Shaping a minibinder against a Trichoderma SSCRP protein

An arginine stands out among the phenylalanines, isoleucines and valine on the strands of this site, a positive charge on a largely hydrophobic surface bordered by glycine-rich loops. The target is an SSCRP protein from Trichoderma, possibly a single domain of it, and the binder has 94 residues. All structures and binding effects here are computed, not measured, and may be mistaken.

Target sequence: MKARAAIALVAGLLANTSTAQTSLGELSFGSPQCGSGKLNNINAADCNTAIPQLLAAHCSGGVCSIPAATGGALESAISVLVGKCEVFIGAFADGKAVTFNEDSVQQAFPGFISQCLATSGGFGSPILISTDGVIRLVISNGQSGGG

Starting binder: MEKISVEFLNSKGLSEEEKERMKEEAKRVIKKVIKEEFGEEVLERKEIEILIVNNGRQLIAKFDDVMLDVLIKGNRLLIRKFLPDGKVIVIERR

Predicted complex (target, then binder):
Amino acid sequence: MKARAAIALVAGLLANTSTAQTSLGELSFGSPQCGSGKLNNINAADCNTAIPQLLAAHCSGGVCSIPAATGGALESAISVLVGKCEVFIGAFADGKAVTFNEDSVQQAFPGFISQCLATSGGFGSPILISTDGVIRLVISNGQSGGG
Amino acid sequence: MEKISVEFLNSKGLSEEEKERMKEEAKRVIKKVIKEEFGEEVLERKEIEILIVNNGRQLIAKFDDVMLDVLIKGNRLLIRKFLPDGKVIVIERR
Repeated sequence: MKARAAIALVAGLLANTSTAQTSLGELSFGSPQCGSGKLNNINAADCNTAIPQLLAAHCSGGVCSIPAATGGALESAISVLVGKCEVFIGAFADGKAVTFNEDSVQQAFPGFISQCLATSGGFGSPILISTDGVIRLVISNGQSGGG
Repeated sequence: MEKISVEFLNSKGLSEEEKERMKEEAKRVIKKVIKEEFGEEVLERKEIEILIVNNGRQLIAKFDDVMLDVLIKGNRLLIRKFLPDGKVIVIERR
């Protein structure tokens, strides 16, 4: 009986082992960028509904995840739309997947909303940027579109 | 004729030469975007405030009731137009 040497070469190149995920941990935020627009139709109550839904959909064990962008996009993002409020969290990290602490954004949203949406003369759509420039929180009336 | 002011969100660790270079580039990028998306008359007639973020890789610009958020990677721009009625329009340019 001839024994054949079975060469089981397992290719050691696991393509997904080099995929970077950026873990940011705790975030700090600068001042909100609110404008002076007076035709704002973003509904703050809808925003207060949207935020828990966004966090519930994308956070687990106190950590939120933004999946990697596709198609070479510059920004990875998560969002949810409720009524007249779309809540968006974007990461400018070369399209990579990003994680961060849920508490950081959960604690930031109430002040962001009250400062920019409750004040007459604010921008119609505010933005809040983390101090490292990577994470941005954006609120719109849900009529956002791609170019 | 142009009334453009430029500030940094965070200029820690930047020399005066680096700041000046970044301000000129920010003006160049924002003027291009405003000309293409809103028209030359905005540059001629409006006060424009520019905020440099993320070492110049992100720019916030405000004029009238409009805000722009411009992300820069190489020759690619991701432009958010924050309109007075709460719409956000996203455009990518090269």

The arginine is target Arg136, and the binder lays its own strands across the surface around it. Each step makes one or more swaps in the incumbent, the best design so far, and is judged against it.

The first step pairs Gln58Val with Leu77Lys, and the prediction, in brief, is far worse. Gln58 only grazes target Ile127, Ile129, Gly133 and Arg136, Leu77 has no lasting contact, and the variant cannot be placed reliably. A lysine at 77 might disturb the binder's own core, but the swaps are not separated. Both are dropped.

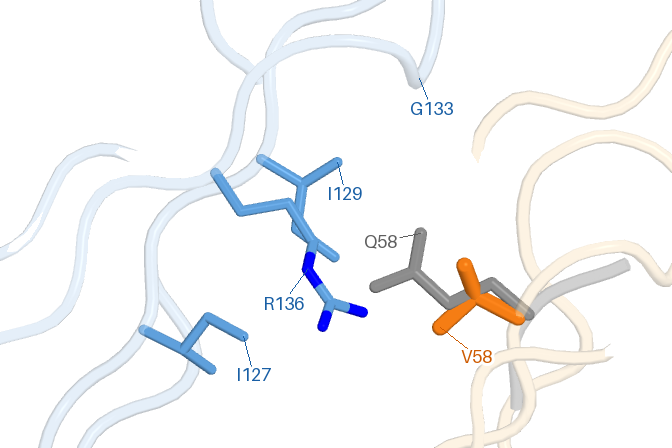
Gln58Val near target Ile127, Ile129 and Arg136, with the old side chain gray, the new one orange and target residues blue. Here and below, any dashes link polar atoms that lie close in one sampled model; the discussion ignores those that don't recur across predictions.

In predicted binding, the Val88Ile and Val90Thr variant is essentially unchanged. Ile88 keeps valine's contact with target Ser140 and adds Ser125, while binder Asp69 gains a salt bridge to Arg136. However, binder positions 88 and 90 lose their backbone hydrogen bonds to the target's glycine tail, as does Gly86 to target Asn141. Gains and losses may cancel, and the incumbent stays.

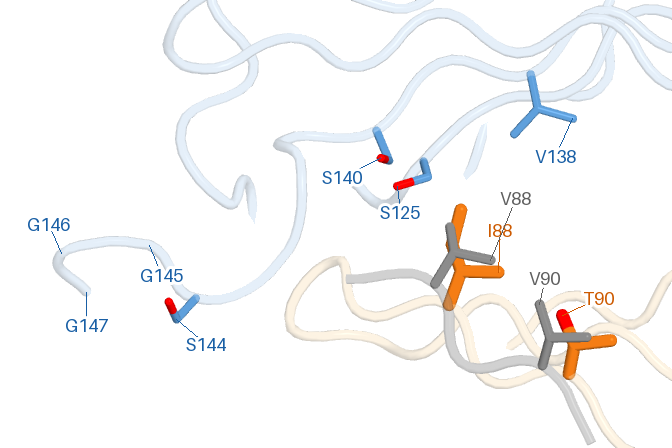
Val88Ile and Val90Thr beside target Ser125, Ser140, Gly145 and Gly147.

Lys62Asp, Asp69Asn, Leu71Phe and Asp85Ser together amount to a large predicted downgrade. Originally Lys62 hydrogen-bonds to target Gln33, Asp69 rests against Ile127, Leu71 against Phe92 and Arg136, and Asp85 bonds through backbone to Asn141. With charges altered and bulk added all at once, no dependable complex emerges. No single swap can be blamed, and none is kept.

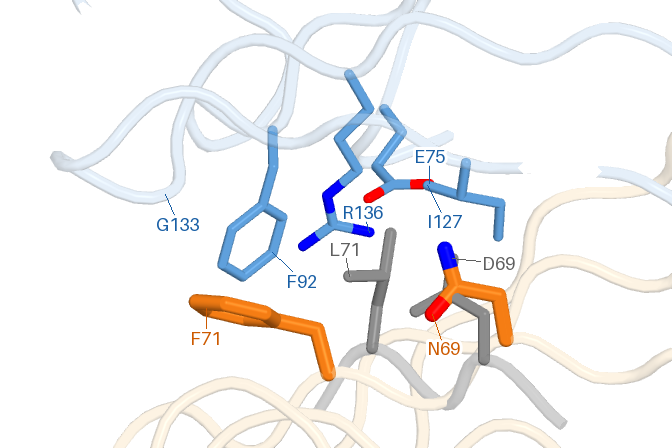
Leu71Phe and Asp69Asn near target Glu75, Phe92, Ile127 and Arg136.

Asn54Lys with Gln58Val probably makes a better binder, according to the prediction. Asn54 touches only target Gly133, whereas the longer lysine also reaches Asp132 and hydrogen-bonds to its backbone. Val58 exchanges glutamine's glancing contacts for packing against target Phe92, a suitable partner for a nonpolar side chain, and the bridge from binder Asp69 to Arg136 forms. Both swaps enter the incumbent, with the credit undivided. Since valine is acceptable here, Leu77Lys becomes the likelier cause of the first step's result.

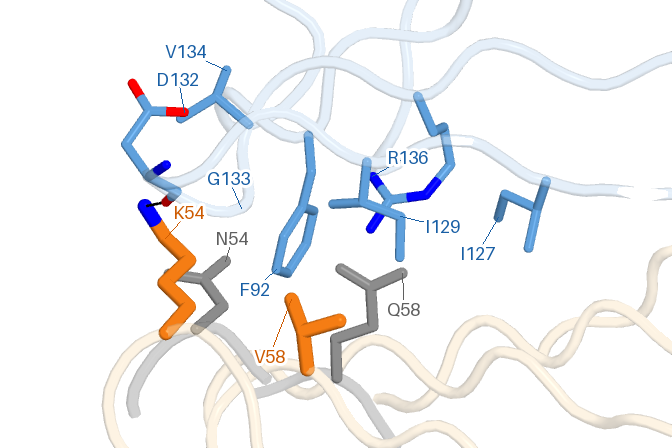
Asn54Lys and Gln58Val with target Phe92, Asp132 and Gly133.

Phe82Leu is a large gain for predicted binding. The phenylalanine spans target Ser125, Ile127 and Val138, and leucine retains Ser125 and Ile127. Binder Leu83 now forms a backbone-to-backbone hydrogen bond with Ser125, replacing a bond from binder Gly86. The smaller side chain plausibly lets the main chains settle together, which would outweigh the lost contact. Leu82 is carried forward.

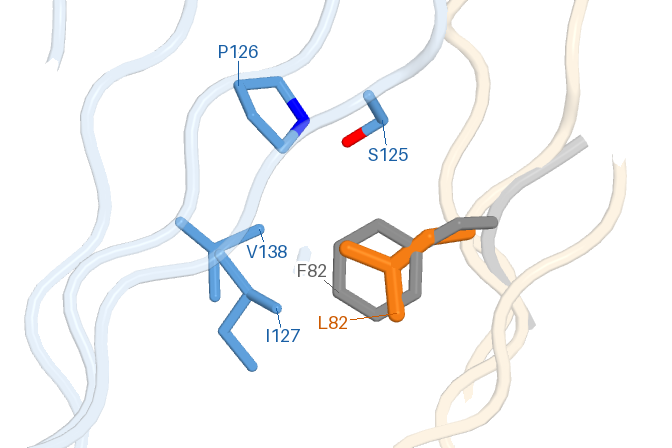
Phe82Leu against target Ser125, Pro126, Ile127 and Val138.

After Val53Ala, Arg57Lys, Asp64Gly and Val88Ile, computed binding is better than the incumbent's. Positions 53, 57 and 64 merely brush the target, before and after. Ile88 adds target Val138 to its contact with Ser140, while binder Met67 gains target Pro126 and Leu71 gains Glu75. Isoleucine's extra carbon offers a plausible explanation, but it is not isolated, and it brought no net benefit alongside Val90Thr. All four swaps are retained.

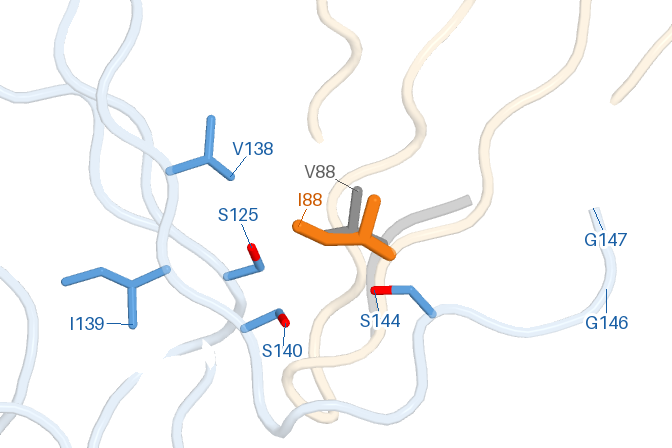
Val88Ile beside target Ser125, Val138 and Ser140.

For Leu82Ile with Lys87Ser, the predicted verdict in a word is worse. Ile82 keeps target Ser125 and Ile127 and adds Gly124, and Ser87 touches Gln143 as lysine did. Binder Met67, however, loses target Pro126 and Ile127. Branching close to the backbone may shift the neighbouring packing, although the serine could also contribute. Neither swap is adopted.

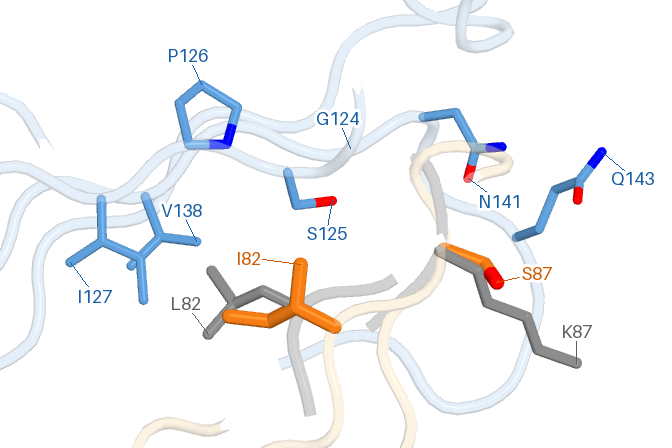
Leu82Ile and Lys87Ser near target Gly124, Ser125, Ile127 and Gln143.

As for binding, the Lys62Leu and Asp85Asn variant is predicted to be severely impaired. In the incumbent, Lys62 hydrogen-bonds to target Gln33, and Asp85 makes backbone hydrogen bonds with Asn41 and Asn141. Leucine cannot replace the lysine's side-chain bond, and asparagine removes a charge. The variant has no trustworthy placement from which to judge either effect, and is discarded.

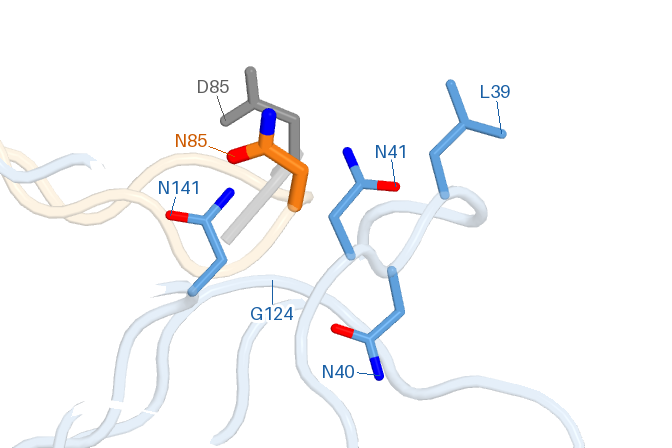
Asp85Asn, laid onto the earlier design's pose, near target Asn41 and Asn141.

Ile60Leu with Ile88Arg can be regarded as a steep downgrade in modelled binding. Position 60 moves from target Ile129 to Gln33 and Ile127. Arg88 leaves target Val138 and Ser140 for Phe88 and a salt bridge with Glu86. Binder Lys54 and Val58 both lose target Phe92, and Asp69 approaches the like-charged Glu75. The binder appears to slide, and the new bridge evidently does not compensate. The incumbent stands.

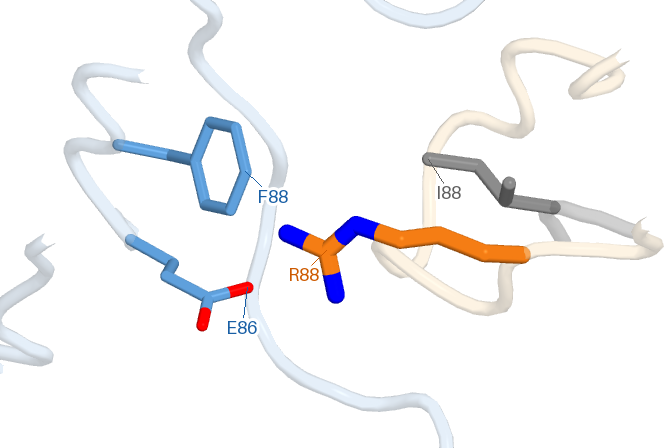
Ile88Arg near target Glu86 and Phe88, with the old binder laid onto the new pose.

Arg80Pro is expected to give a far poorer binder. Arg80 forms a salt bridge with target Glu75 and lies along Phe88 and Val138, despite the nearby positive charge of Arg136. Proline has neither that reach nor that charge, and lacks the backbone NH used in strand pairing. No convincing complex is found, perhaps because both fold and interface suffer, so arginine stays.

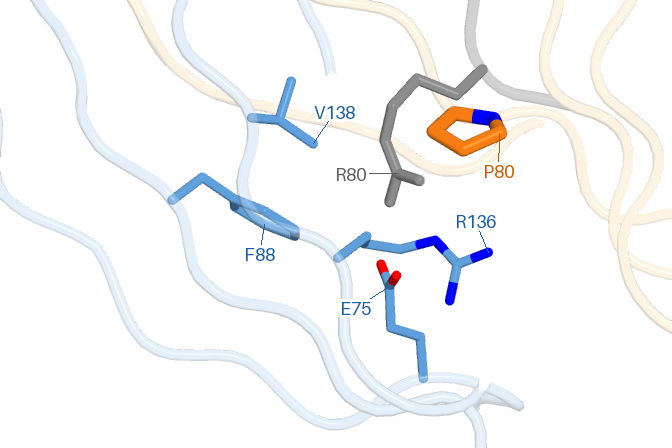
Arg80Pro, laid onto the earlier design's pose, with target Glu75, Phe88, Arg136 and Val138.

Lys73Arg with Leu82Phe is a heavy loss for predicted binding. Arg73 still touches target Leu74 and Asp94 but lacks lysine's salt bridge to the latter. Phe82 regains target Val138, while binder Arg80 loses Val138 and Phe88, and Met67 loses Pro126. The returning ring seems to crowd its neighbours, consistent with the earlier benefit of removing it. The pair is rejected.

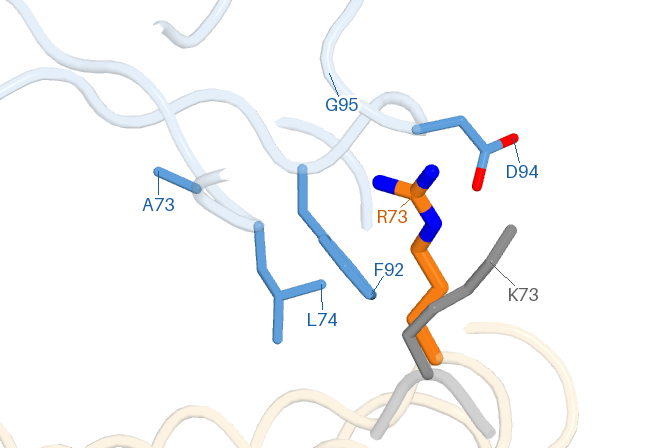
Lys73Arg beside target Leu74, Phe92 and Asp94.

With Lys73Arg alone, predicted binding is on par with the incumbent's. Arginine keeps target Leu74 and again gives up the Asp94 bridge, while binder Asp69 gains packing against Arg136. That bridge therefore looks dispensable, and Phe82 is the probable cause of the preceding loss. Lys73 remains.

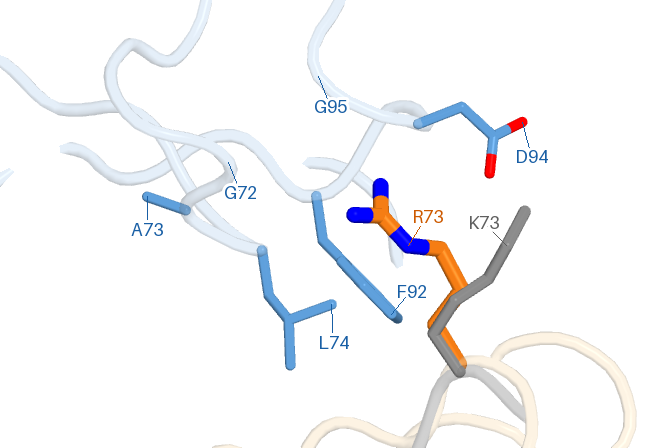
Lys73Arg on its own, near target Gly72, Leu74 and Asp94.

Summed up, Lys54Tyr with Asp85Leu is predicted to be worse. Position 54 leaves target Phe92 and Gly133, and the tyrosine hydrogen-bonds to the backbone of Gly30 and Ile129 while lying against Ile129, Ser130 and Thr131. Leu85 trades the bonds to target Asn41 and Asn141 for contact with Ala77 and Phe88. These contacts belong to a different pose, so they reveal little about either swap in the original one. Both are set aside.

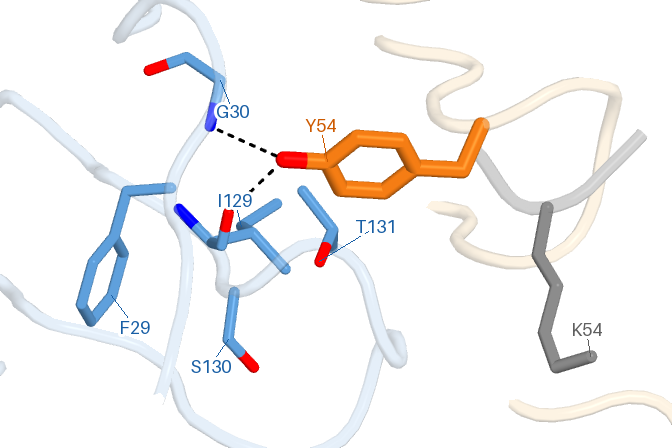
Lys54Tyr near target Gly30, Ile129 and Thr131, with the old binder laid onto the new pose.

Modelled binding of the Leu82Val variant is greatly impaired. Valine touches target Ser125 but falls short of Ile127. Binder Leu83 loses its backbone bond to Ser125, Arg80 loses Val138, and Asp85 loses Asn41. Taken with the isoleucine and phenylalanine variants, this suggests that the position needs leucine's reach, without a ring or a branch next to the backbone. Leucine is kept.

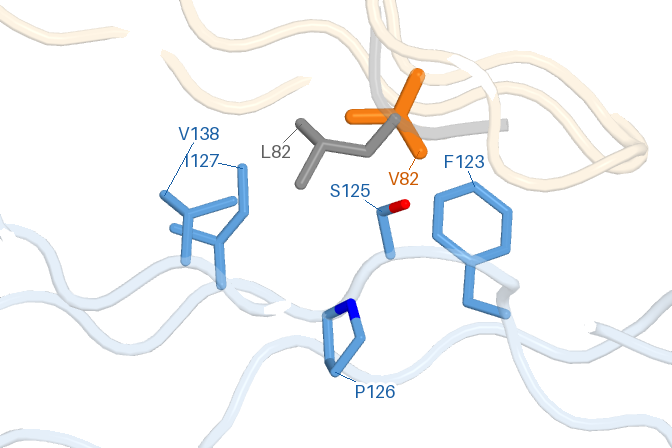
Leu82Val facing target Ser125, Ile127 and Val138.

Lys57Ala is best thought of as neutral for predicted binding. Lysine and alanine both only skim target Phe92, so the long charged side chain appears to contribute little. The incumbent is unchanged.

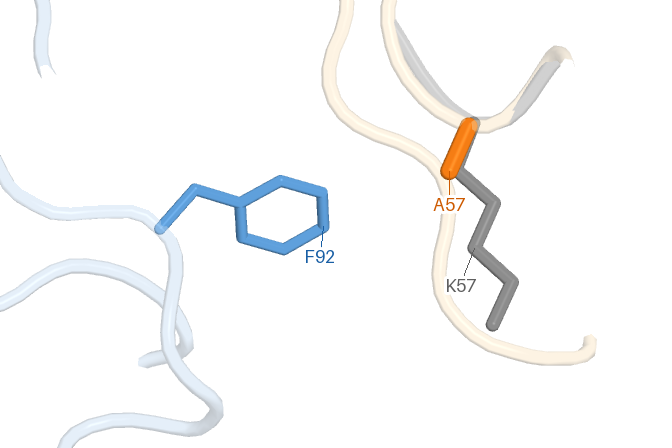
Lys57Ala near target Phe92.

Gly64Gln with Asp85Leu probably yields a much weaker binder, as computed. Gly64 lies at the fringe by target Ser36, and Asp85 bonds with Asn41 and Asn141, but the variant finds no reliable position. Either swap could disturb its loop. Every variant lacking Asp85 fares worse, although always with other changes present. This pair is not kept.

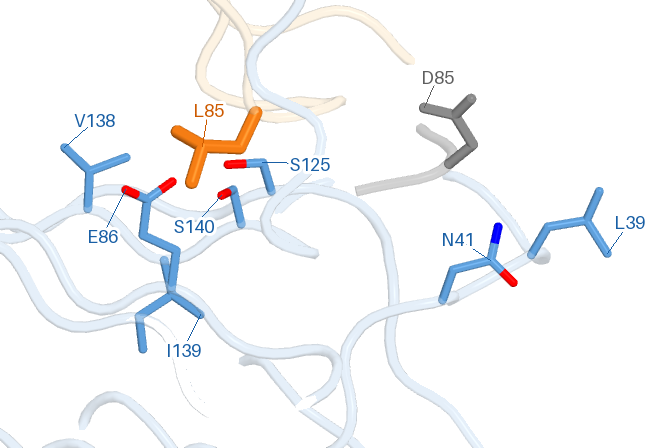
Asp85Leu, laid onto the earlier design's pose, near target Leu39, Asn41 and Ser140.

The best design overall comes from the sixth step and carries Val53Ala, Asn54Lys, Arg57Lys, Gln58Val, Asp64Gly, Phe82Leu and Val88Ile. It is predicted to bind far better than the start, with a confidently modelled interface.

Final binder: MEKISVEFLNSKGLSEEEKERMKEEAKRVIKKVIKEEFGEEVLERKEIEILIAKNGKVLIAKFGDVMLDVLIKGNRLLIRKLLPDGKIIVIERR

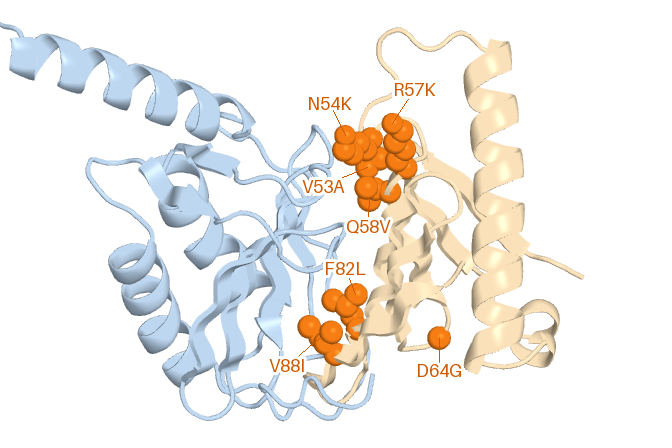
The final complex, with the target pale blue, the binder pale orange and side chains that differ from the start as orange spheres.

Against this target, the predictions favor moderately sized nonpolar side chains over the central strands. The clearest case is binder Leu82 on target Ser125 and Ile127, with binder Leu83 bonded to the Ser125 backbone. With less direct evidence, they favor binder Val58 and Leu71 at target Phe92, Ile60 at Ile129, Met67 at Pro126 and Ile127, and Ile88 at Val138 and Ser140. Among polar contacts, they favor binder Arg80 paired with target Glu75, Asp69 with Arg136, Lys62 with Gln33, and Asp85 by Asn41 and Asn141, with Lys54 beside Phe92 and Gly133. Binder position 73 accepts lysine or arginine, and position 57 tolerates alanine. The predictions weigh against phenylalanine, valine and probably isoleucine at 82, and against proline at 80. From combined swaps only, they also discourage lysine at 77, arginine at 88, and replacing Lys62 or Asp85.